The target is SsgA, a sporulation protein from Actinomycetota.

Target sequence: MSVIDDVDLRLVVPGDEGVQLTATLRFEASDPFAVEATFRAGAESISWVLGRDLLADGLHGDCGEGDVRVWPTVDRGRHVVMLQLSSPDGSALLAADATGLDAFLRRTYEAVPLGFEGDHLDLDSVVAKLLT

The starting design, an 83-residue minibinder: MEPYRVIYQFVLVRLPDGRFGVRAPRADPSFVSPTDARTVDELVEKFRRKGLTVTVEPDPRRRRTRLDVEGRGRLLRLYLFDR

Co-folded model of the target and the binder:
Amino acid sequence: MSVIDDVDLRLVVPGDEGVQLTATLRFEASDPFAVEATFRAGAESISWVLGRDLLADGLHGDCGEGDVRVWPTVDRGRHVVMLQLSSPDGSALLAADATGLDAFLRRTYEAVPLGFEGDHLDLDSVVAKLLT
Amino acid sequence: MEPYRVIYQFVLVRLPDGRFGVRAPRADPSFVSPTDARTVDELVEKFRRKGLTVTVEPDPRRRRTRLDVEGRGRLLRLYLFDR
């Protein structure tokens, strides 16, 4: 069971209007703790896997630490969720449409409700994903 | 190919039988998936035996311990809170 949707967002560039992008968000019930976000730039794409609950918490308050921080704000008169993504190669700041992200997340919680992730949680299975 | 960062975050809890269980951070505390492990050292040994990098970071200010388990550009982060 998959939930897939596109969410509009803007790459924030200091002193500039930034770049409008679309991210494809993918959720699989077989891994209900994760959302894959694929950002496209021309012919290339970059994917991040983000915690579902982290994104949901980020709709309501500042959360996350280290490589991923998420918080809600108003950007250019619109409700957005900020995503600060960091890697050894650098960092990016993205302003995602809050309504679209919220709608996507609601669909994922309809597929696998909060508190029912335990049917899909197996520590050994998650650890196996770190080995592939 | 550029590695992407995968971060799984869970809470590690103690079950009445002495084993650790795992739950999602937002899940009801009663919805816990049990593991075979009874101590942090057992978890660390298990992960390291599989070739994973394990970092244990106590944080007394937040009253928790963070375990970071990393392999192939992916990160599993487990929080164990003080009772």
């Amino acid at each position: 069971m998959s939930v897939i949707d596109d969410v509009d967002l803007r790459l924030v560039v200091p002193g500039d209007e930034g770049v409008q992008l679309t991210a494809t968000l993918r959720f699989e019930a077989s891994d209900p703790f994760a959302v894959e976000a694929t950002f496209r730039a021309g012919a290339e794409s970059i994917s991040w896997v983000l915690g579902r609950d982290l994104l949901a918490d980020g709709l309501h308050g500042d959360c996350g630490e280290g490589d991923v921080r998420v918080w809600p704000t108003v950007d250019r008169g619109r409700h957005v969720v900020m995503l600060q993504l960091s890697s050894p190669d650098g960092s990016a700041l993205l302003a995602a449409d809050a309504t679209g992200l919220d709608a996507f997340l609601r669909r994922t919680y309809e597929a696998v409700p909060l508190g029912f992730e335990g049917d899909h949680l197996d520590l050994d299975s998650v650890v196996a994903k770190l080995l592939t | 190919m550029e590695p992407y960062r995968v971060i799984y975050q869970f809470v590690l809890v103690r079950l009445p039988d002495g084993r650790f269980g795992v739950r999602a951070p937002r899940a009801d505390p009663s919805f816990v998936s049990p593991t075979d492990a009874r101590t942090v050292d057992e978890l660390v040994e298990k992960f390291r035996r599989k070739g994973l990098t394990v970092t244990v970071e106590p944080d007394p200010r937040r009253r928790r311990t963070r375990l970071d388990v990393e392999g192939r550009g992916r990160l599993l982060r487990l929080y164990l809170f003080d009772r």

The site spans the target's C-terminal helical stretch, roughly Phe116 to Leu131, and neighbouring strands and loops around Phe33, Trp48 and Asp67. All structures and outcomes here are computed rather than measured, so real binding may differ. Each variant is built on the best design so far, the template, and mutations always refer to the binder. The first template is the starting design, which cannot be placed reliably on the target.

## Variant 1: R26N

In this binder, R26N leaves predicted binding about the same. Neither the charged arginine nor the shorter, neutral asparagine in this loop gives a trustworthy pose, so the template stays.

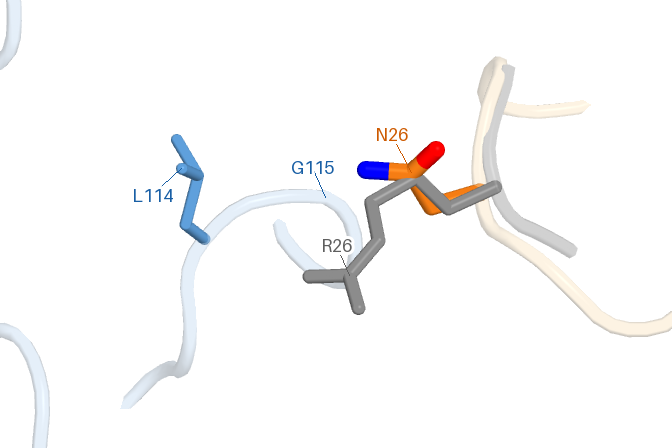
R26N near target Leu114 and Gly115, with the old binder laid onto the new pose, the old side chain gray, the new one orange and target residues blue. These views use one predicted model apiece and draw its polar contacts as dashes; a bond that most other predictions lack is treated as absent in the text.

## Variant 2: R5P+R72F

With R5P+R72F in place, the target is predicted to be engaged worse than by the template. Both loop arginines become nonpolar, but the docking remains too uncertain for contacts to explain the decline.

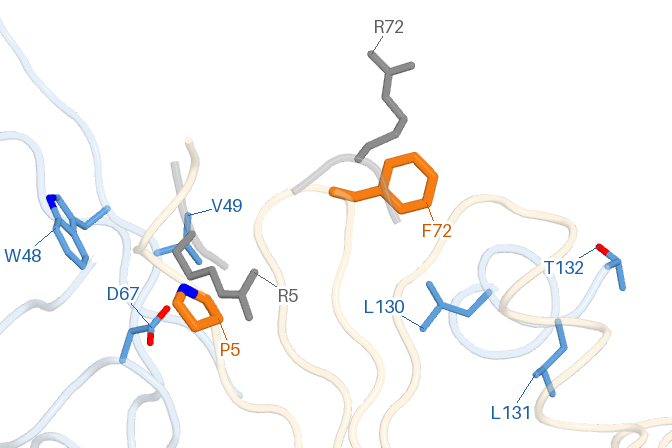
R5P+R72F with target Trp48, Asp67, Leu130 and Leu131.

## Variant 3: Y4W+F31R+T35Y+E70R

Y4W+F31R+T35Y+E70R greatly increases predicted affinity, and a defined pose emerges. In the binder's loops, Arg31 forms a salt bridge with target Asp119 and lies against Phe116, while Tyr35 covers target Leu123 and hydrogen-bonds to Asp124. Binder Trp4 only grazes target residues 65 to 67, and Arg70, in strand 4, has no stable partner.

Arg31 and Tyr35 seem well matched to a helical surface mixing acidic and hydrophobic groups, though no mutation is isolated here. The whole set enters the template.

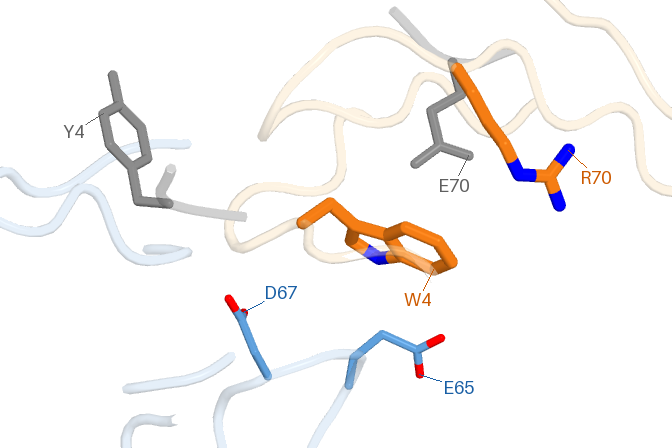
Y4W and E70R with target Glu65 and Asp67, overlaid in the new pose.

## Variant 4: W4Y+D41E

In this binder, W4Y+D41E boosts predicted binding, and both mutations are carried forward. Neither the restored Tyr4 nor Glu41, in helix 1, holds a target contact, so the effect may be indirect. The pose shifts: binder Pro3 meets target Gly66, and binder Phe10 leaves target Phe33 and gains Gly118 and Leu123.

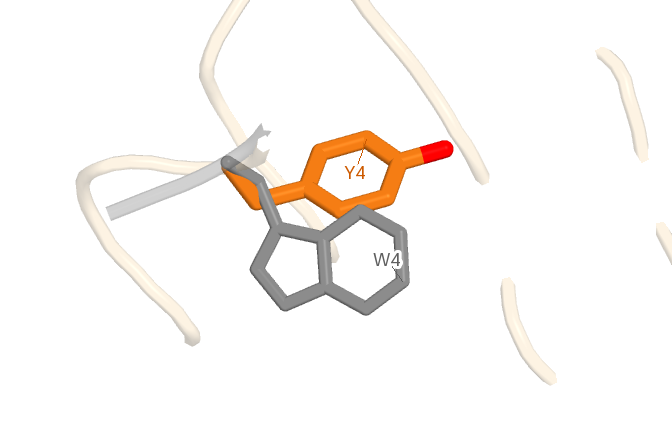
W4Y overlaid in the new pose, with no target residue near enough to draw.

## Variant 5: R31A+Y35H

With R31A+Y35H in place, modelled engagement is far worse than the template's. Alanine loses the salt bridge to target Asp119, and histidine keeps target Leu123 but gives up the hydrogen bond to Asp124. Either loss could matter, as could binder Phe10 leaving target Gly118 and Leu123.

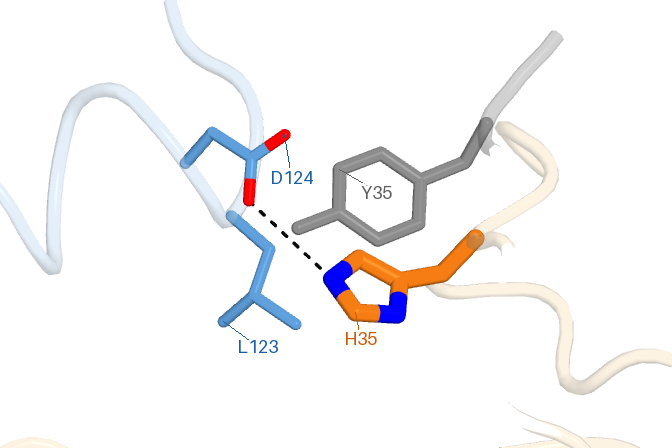
Y35H with target Leu123 and Asp124.

## Variant 6: L76Y

L76Y sharply decreases predicted affinity relative to the template. Binder Leu76, in strand 5, nestles among target Leu123, Val126 and Leu130, along one helical face. With tyrosine there is no dependable pose, suggesting that this hydrophobic spot cannot take a larger ring with a polar tip.

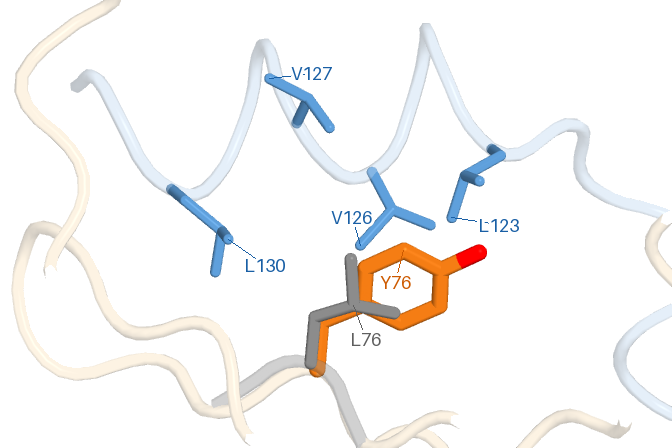
L76Y laid onto the template's pose, with target Leu123, Val126, Val127 and Leu130.

## Variant 7: E2M+Y8W+R31K+L76K

E2M+Y8W+R31K+L76K greatly reduces predicted binding and leaves the pose unresolved. In the template, Glu2 has no steady partner, Tyr8 in strand 1 contacts target Phe33, Leu121, Val126 and Lys129, and Arg31 pairs with target Asp119. Putting a charge in Leu76's hydrophobic seat is a plausible cause, but the bulkier tryptophan could also contribute.

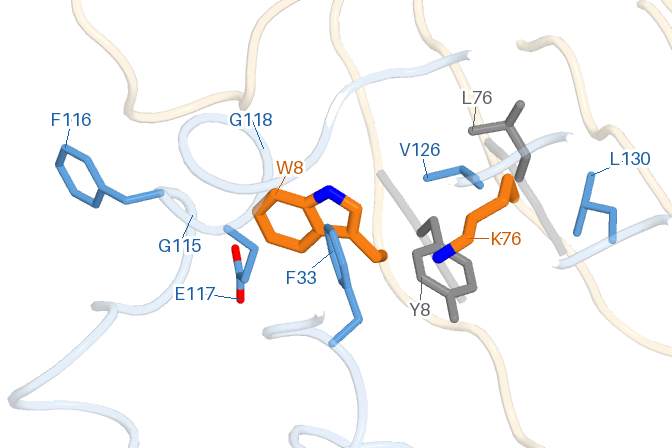
Y8W and L76K laid onto the template's pose, with target Phe33, Phe116, Val126 and Leu130.

## Variant 8: A27N

With A27N in place, the target is expected to be engaged far worse. The loop alanine rests on target Phe116, whereas asparagine hydrogen-bonds to the backbone of Gly115. Binder Ala24 also loses target Phe116, so the new polar bond apparently fails to repay the disturbed packing.

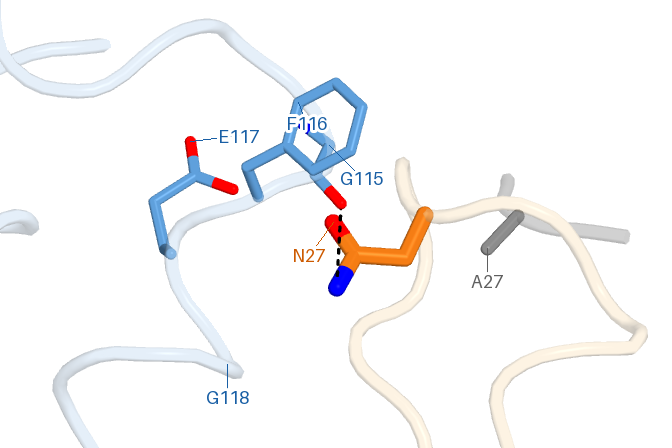
A27N with target Gly115 to Gly118, overlaid in the new pose.

## Variant 9: G71I

G71I lowers computed affinity relative to the template. Isoleucine presses on target Leu130, which the loop glycine only brushes, but binder Val69 loses that leucine and binder Arg74 loses target Lys129. The added bulk may simply displace useful neighbours.

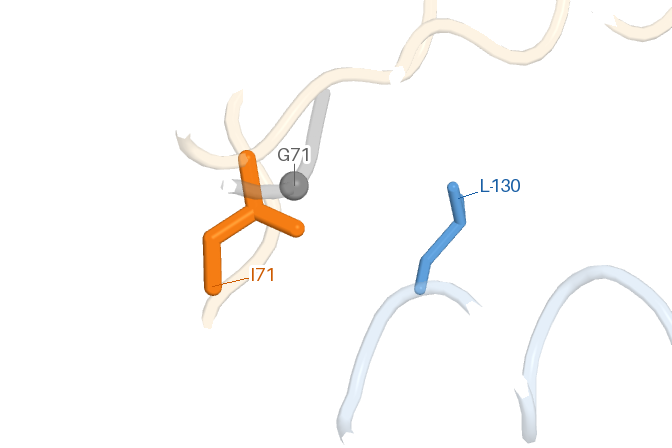
G71I beside target Leu130.

## Variant 10: P3D

In this binder, P3D improves predicted binding and joins the template. The loop proline lies against target Gly66 and Asp67, while aspartate hydrogen-bonds to the Asp67 backbone. That bond, or a freer main chain, seems to outweigh having like charges close together. Binder Ala27 loses target Phe116, so that contact appears dispensable.

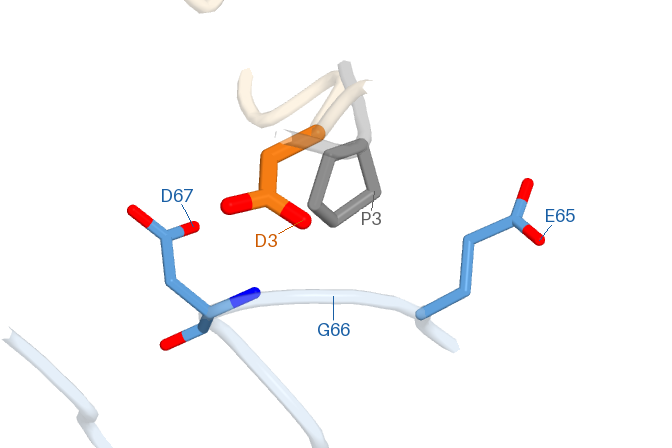
P3D with target Glu65, Gly66 and Asp67.

## Variant 11: R5A+F10M+Y35T+L75V

With R5A+F10M+Y35T+L75V in place, predicted engagement is far worse, and the pose moves. Binder Ala5 lacks arginine's salt bridge to target Asp67 and its backbone bond to Gly51. Without their rings, binder positions 10 and 35 merely skim target Val126 and Leu123, respectively, while position 75 stays marginal. Several anchors weaken together, so the blame cannot be divided.

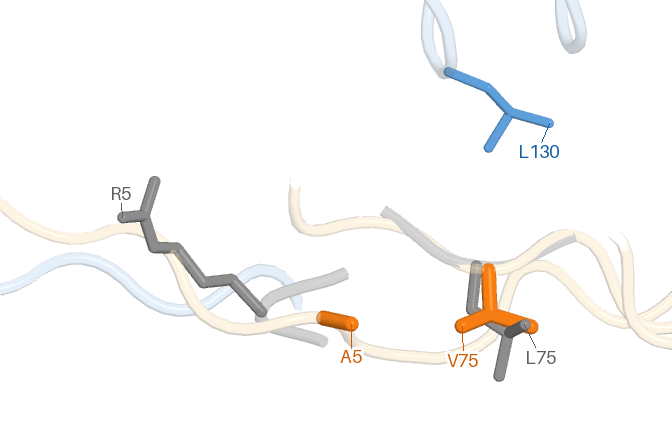
R5A and L75V with target Leu130, overlaid in the new pose.

## Variant 12: R26Y

R26Y brings a large fall in predicted affinity. The binder loop keeps its backbone hydrogen bond to target Gly115, but its packing moves from target Phe116 to Leu114, and binder Val6 leaves target Gly51. These modest changes do not fully explain so large a drop.

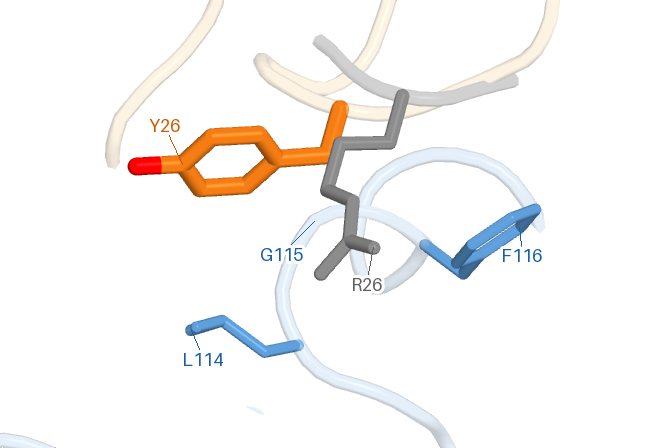
R26Y with target Leu114, Gly115 and Phe116.

## Variant 13: Y35N+R74K

In this binder, Y35N+R74K strongly reduces modelled binding. The short Asn35 hardly reaches target Leu123 and Asp124. In strand 5, Lys74 trades arginine's packing against target Lys129 for hydrogen bonds to the backbone of Lys129 and Thr132. The shifted pose also pairs binder Lys46 with target Asp124, but these gains apparently cannot replace the lost packing.

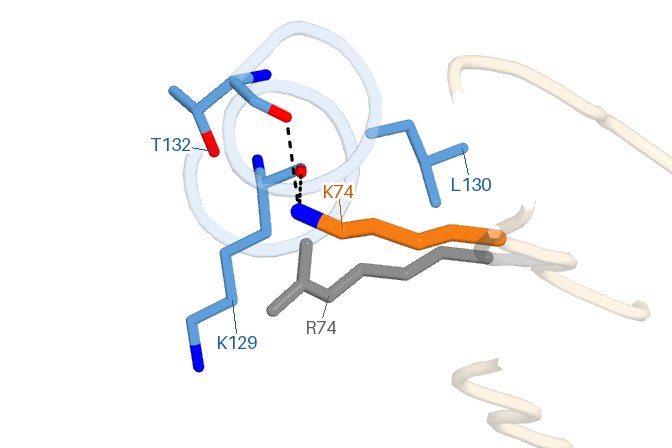
R74K with target Lys129, Leu130 and Thr132, overlaid in the new pose.

## Variant 14: A24H+F47A

With A24H+F47A in place, the target is predicted to be held far less well. Binder Ala24 fits against target Phe116 and Gly118, whereas the larger histidine meets Phe33 in a shifted pose. In helix 1, Ala47 loses phenylalanine's contact with target Val127. Crowding at one spot and a gap at the other could both contribute.

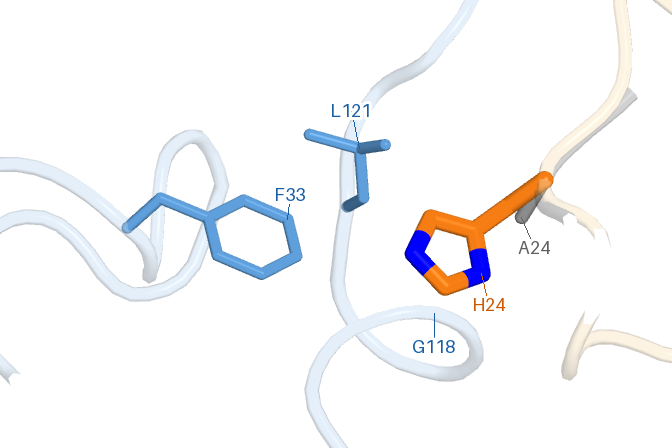
A24H with target Phe33, Gly118 and Leu121, overlaid in the new pose.

## Variant 15: D3P+V11I+R14P+D36L

D3P+V11I+R14P+D36L decreases expected affinity relative to the template. Binder Pro3 touches target Trp48 instead of bonding to the Asp67 backbone, and binder Arg5 loses its backbone bond to target Gly51. This fits the earlier gain from aspartate. The other mutated positions have no steady target contact, although proline could disturb strand 1.

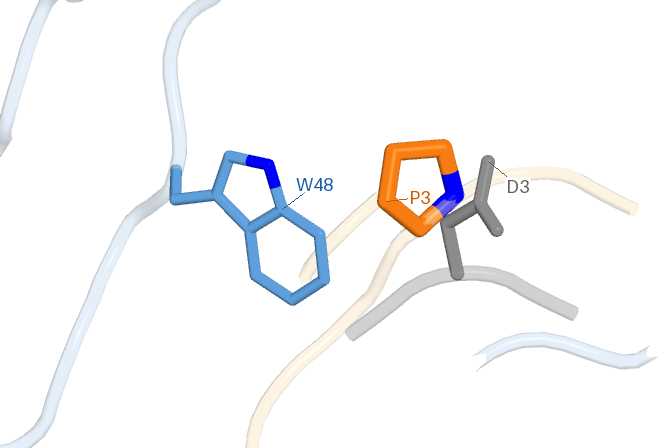
D3P with target Trp48, overlaid in the new pose.

## Variant 16: R5P

On its own, R5P reduces predicted binding. Binder Arg5 lies along target Trp48 and Val68, pairs with Asp67 and bonds backbone to backbone with Gly51. Proline contacts target Leu50 and Val68 but has neither a charge nor an amide hydrogen, which probably explains the loss.

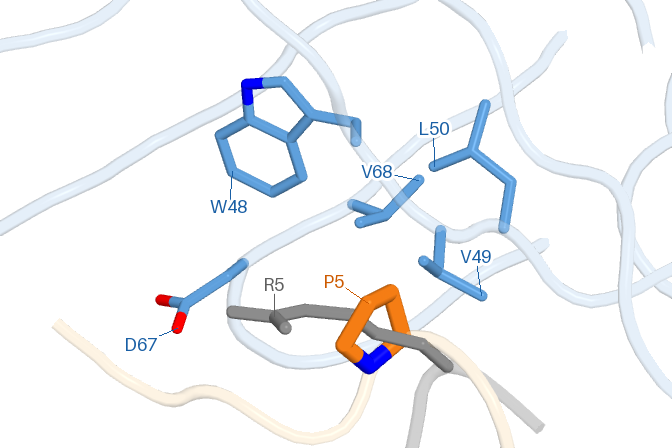
R5P with target Trp48, Leu50, Asp67 and Val68.

## Variant 17: F47M+R72K

With F47M+R72K in place, computed engagement is far worse than the template's. Little changes locally: Met47 still meets target Val127, and loop position 72 remains at the fringe of target Leu130. The cost may lie elsewhere, since binder Tyr35 lets go of target Asp124.

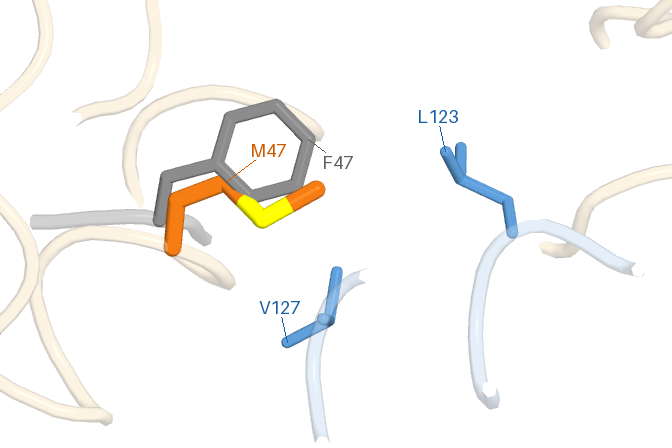
F47M with target Leu123 and Val127.

## Variant 18: Y35R

Y35R greatly decreases predicted affinity. Arginine keeps target Leu123 and replaces the hydrogen bond to Asp124 with a salt bridge, while binder Val6 loses target Gly51. The contacts explain little, but tyrosine's rigid ring may provide a fit that a flexible charged chain cannot.

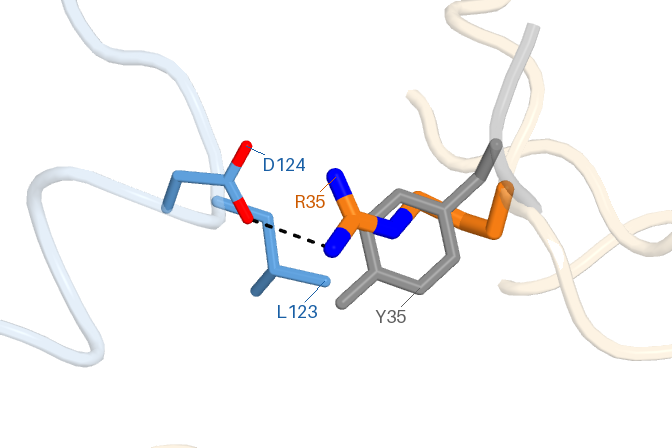
Y35R with target Leu123 and Asp124.

## Variant 19: D3E+F10V

In this binder, D3E+F10V severely reduces predicted binding. The longer Glu3 leaves target Asp67 for Ser87 and Pro88, and binder Arg5 loses its salt bridge. In strand 1, Val10 keeps none of phenylalanine's contacts with target Gly118, Leu123 and Val126. Either mutation could be responsible.

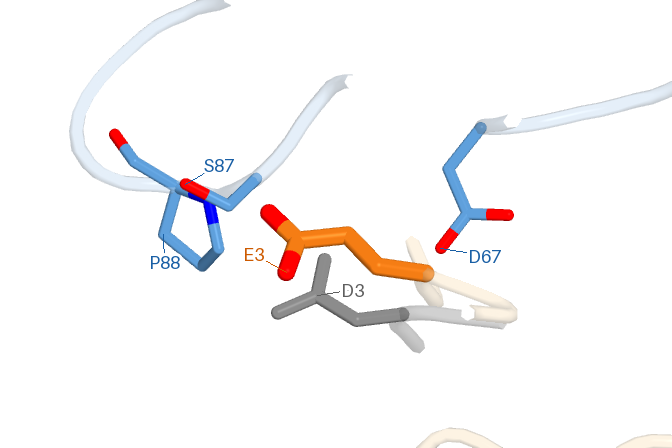
D3E with target Asp67, Ser87 and Pro88, overlaid in the new pose.

## What the target wants

The best design is variant 10, which carries P3D+F31R+T35Y+D41E+E70R. It has a confidently modelled interface and is predicted to bind far better than the start.

Final sequence: MEDYRVIYQFVLVRLPDGRFGVRAPRADPSRVSPYDARTVEELVEKFRRKGLTVTVEPDPRRRRTRLDVRGRGRLLRLYLFDR

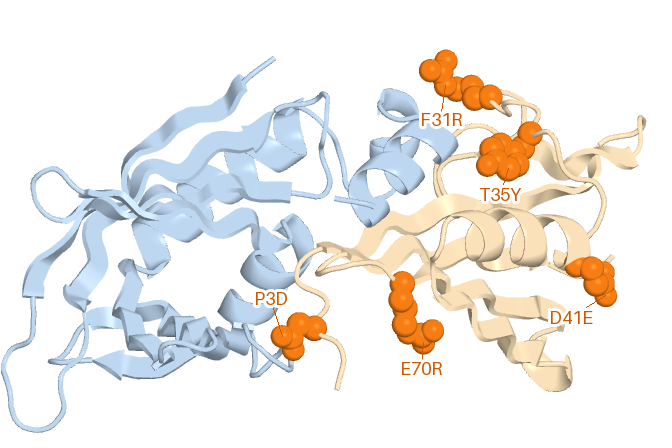
The final complex, with the target pale blue, the binder pale orange and side chains that differ from the start as orange spheres.

The predictions favor hydrophobic cover for the target's helical face from Leu123 to Leu131, supplied by binder Tyr8, Phe10, Phe47, Leu52, Val69 and Leu76. Beside it, they favor binder Tyr35 spanning target Leu123 and Asp124, and Arg31 facing target Asp119. Near target Phe116, the preferred binder loop has small alanines at 24 and 27 and arginine at 26. At the target's strands, binder Asp3 bonds to the Asp67 backbone, while Arg5 pairs with that residue's charge.

Single mutations argue against tyrosine at binder positions 26 or 76, asparagine at 27, arginine at 35, isoleucine at 71 and proline at 5. Combined mutations suggest, less firmly, keeping the rings at 10 and 47 and avoiding charge at 76. In these predictions, a new hydrogen bond or salt bridge seldom pays when established packing is lost with it.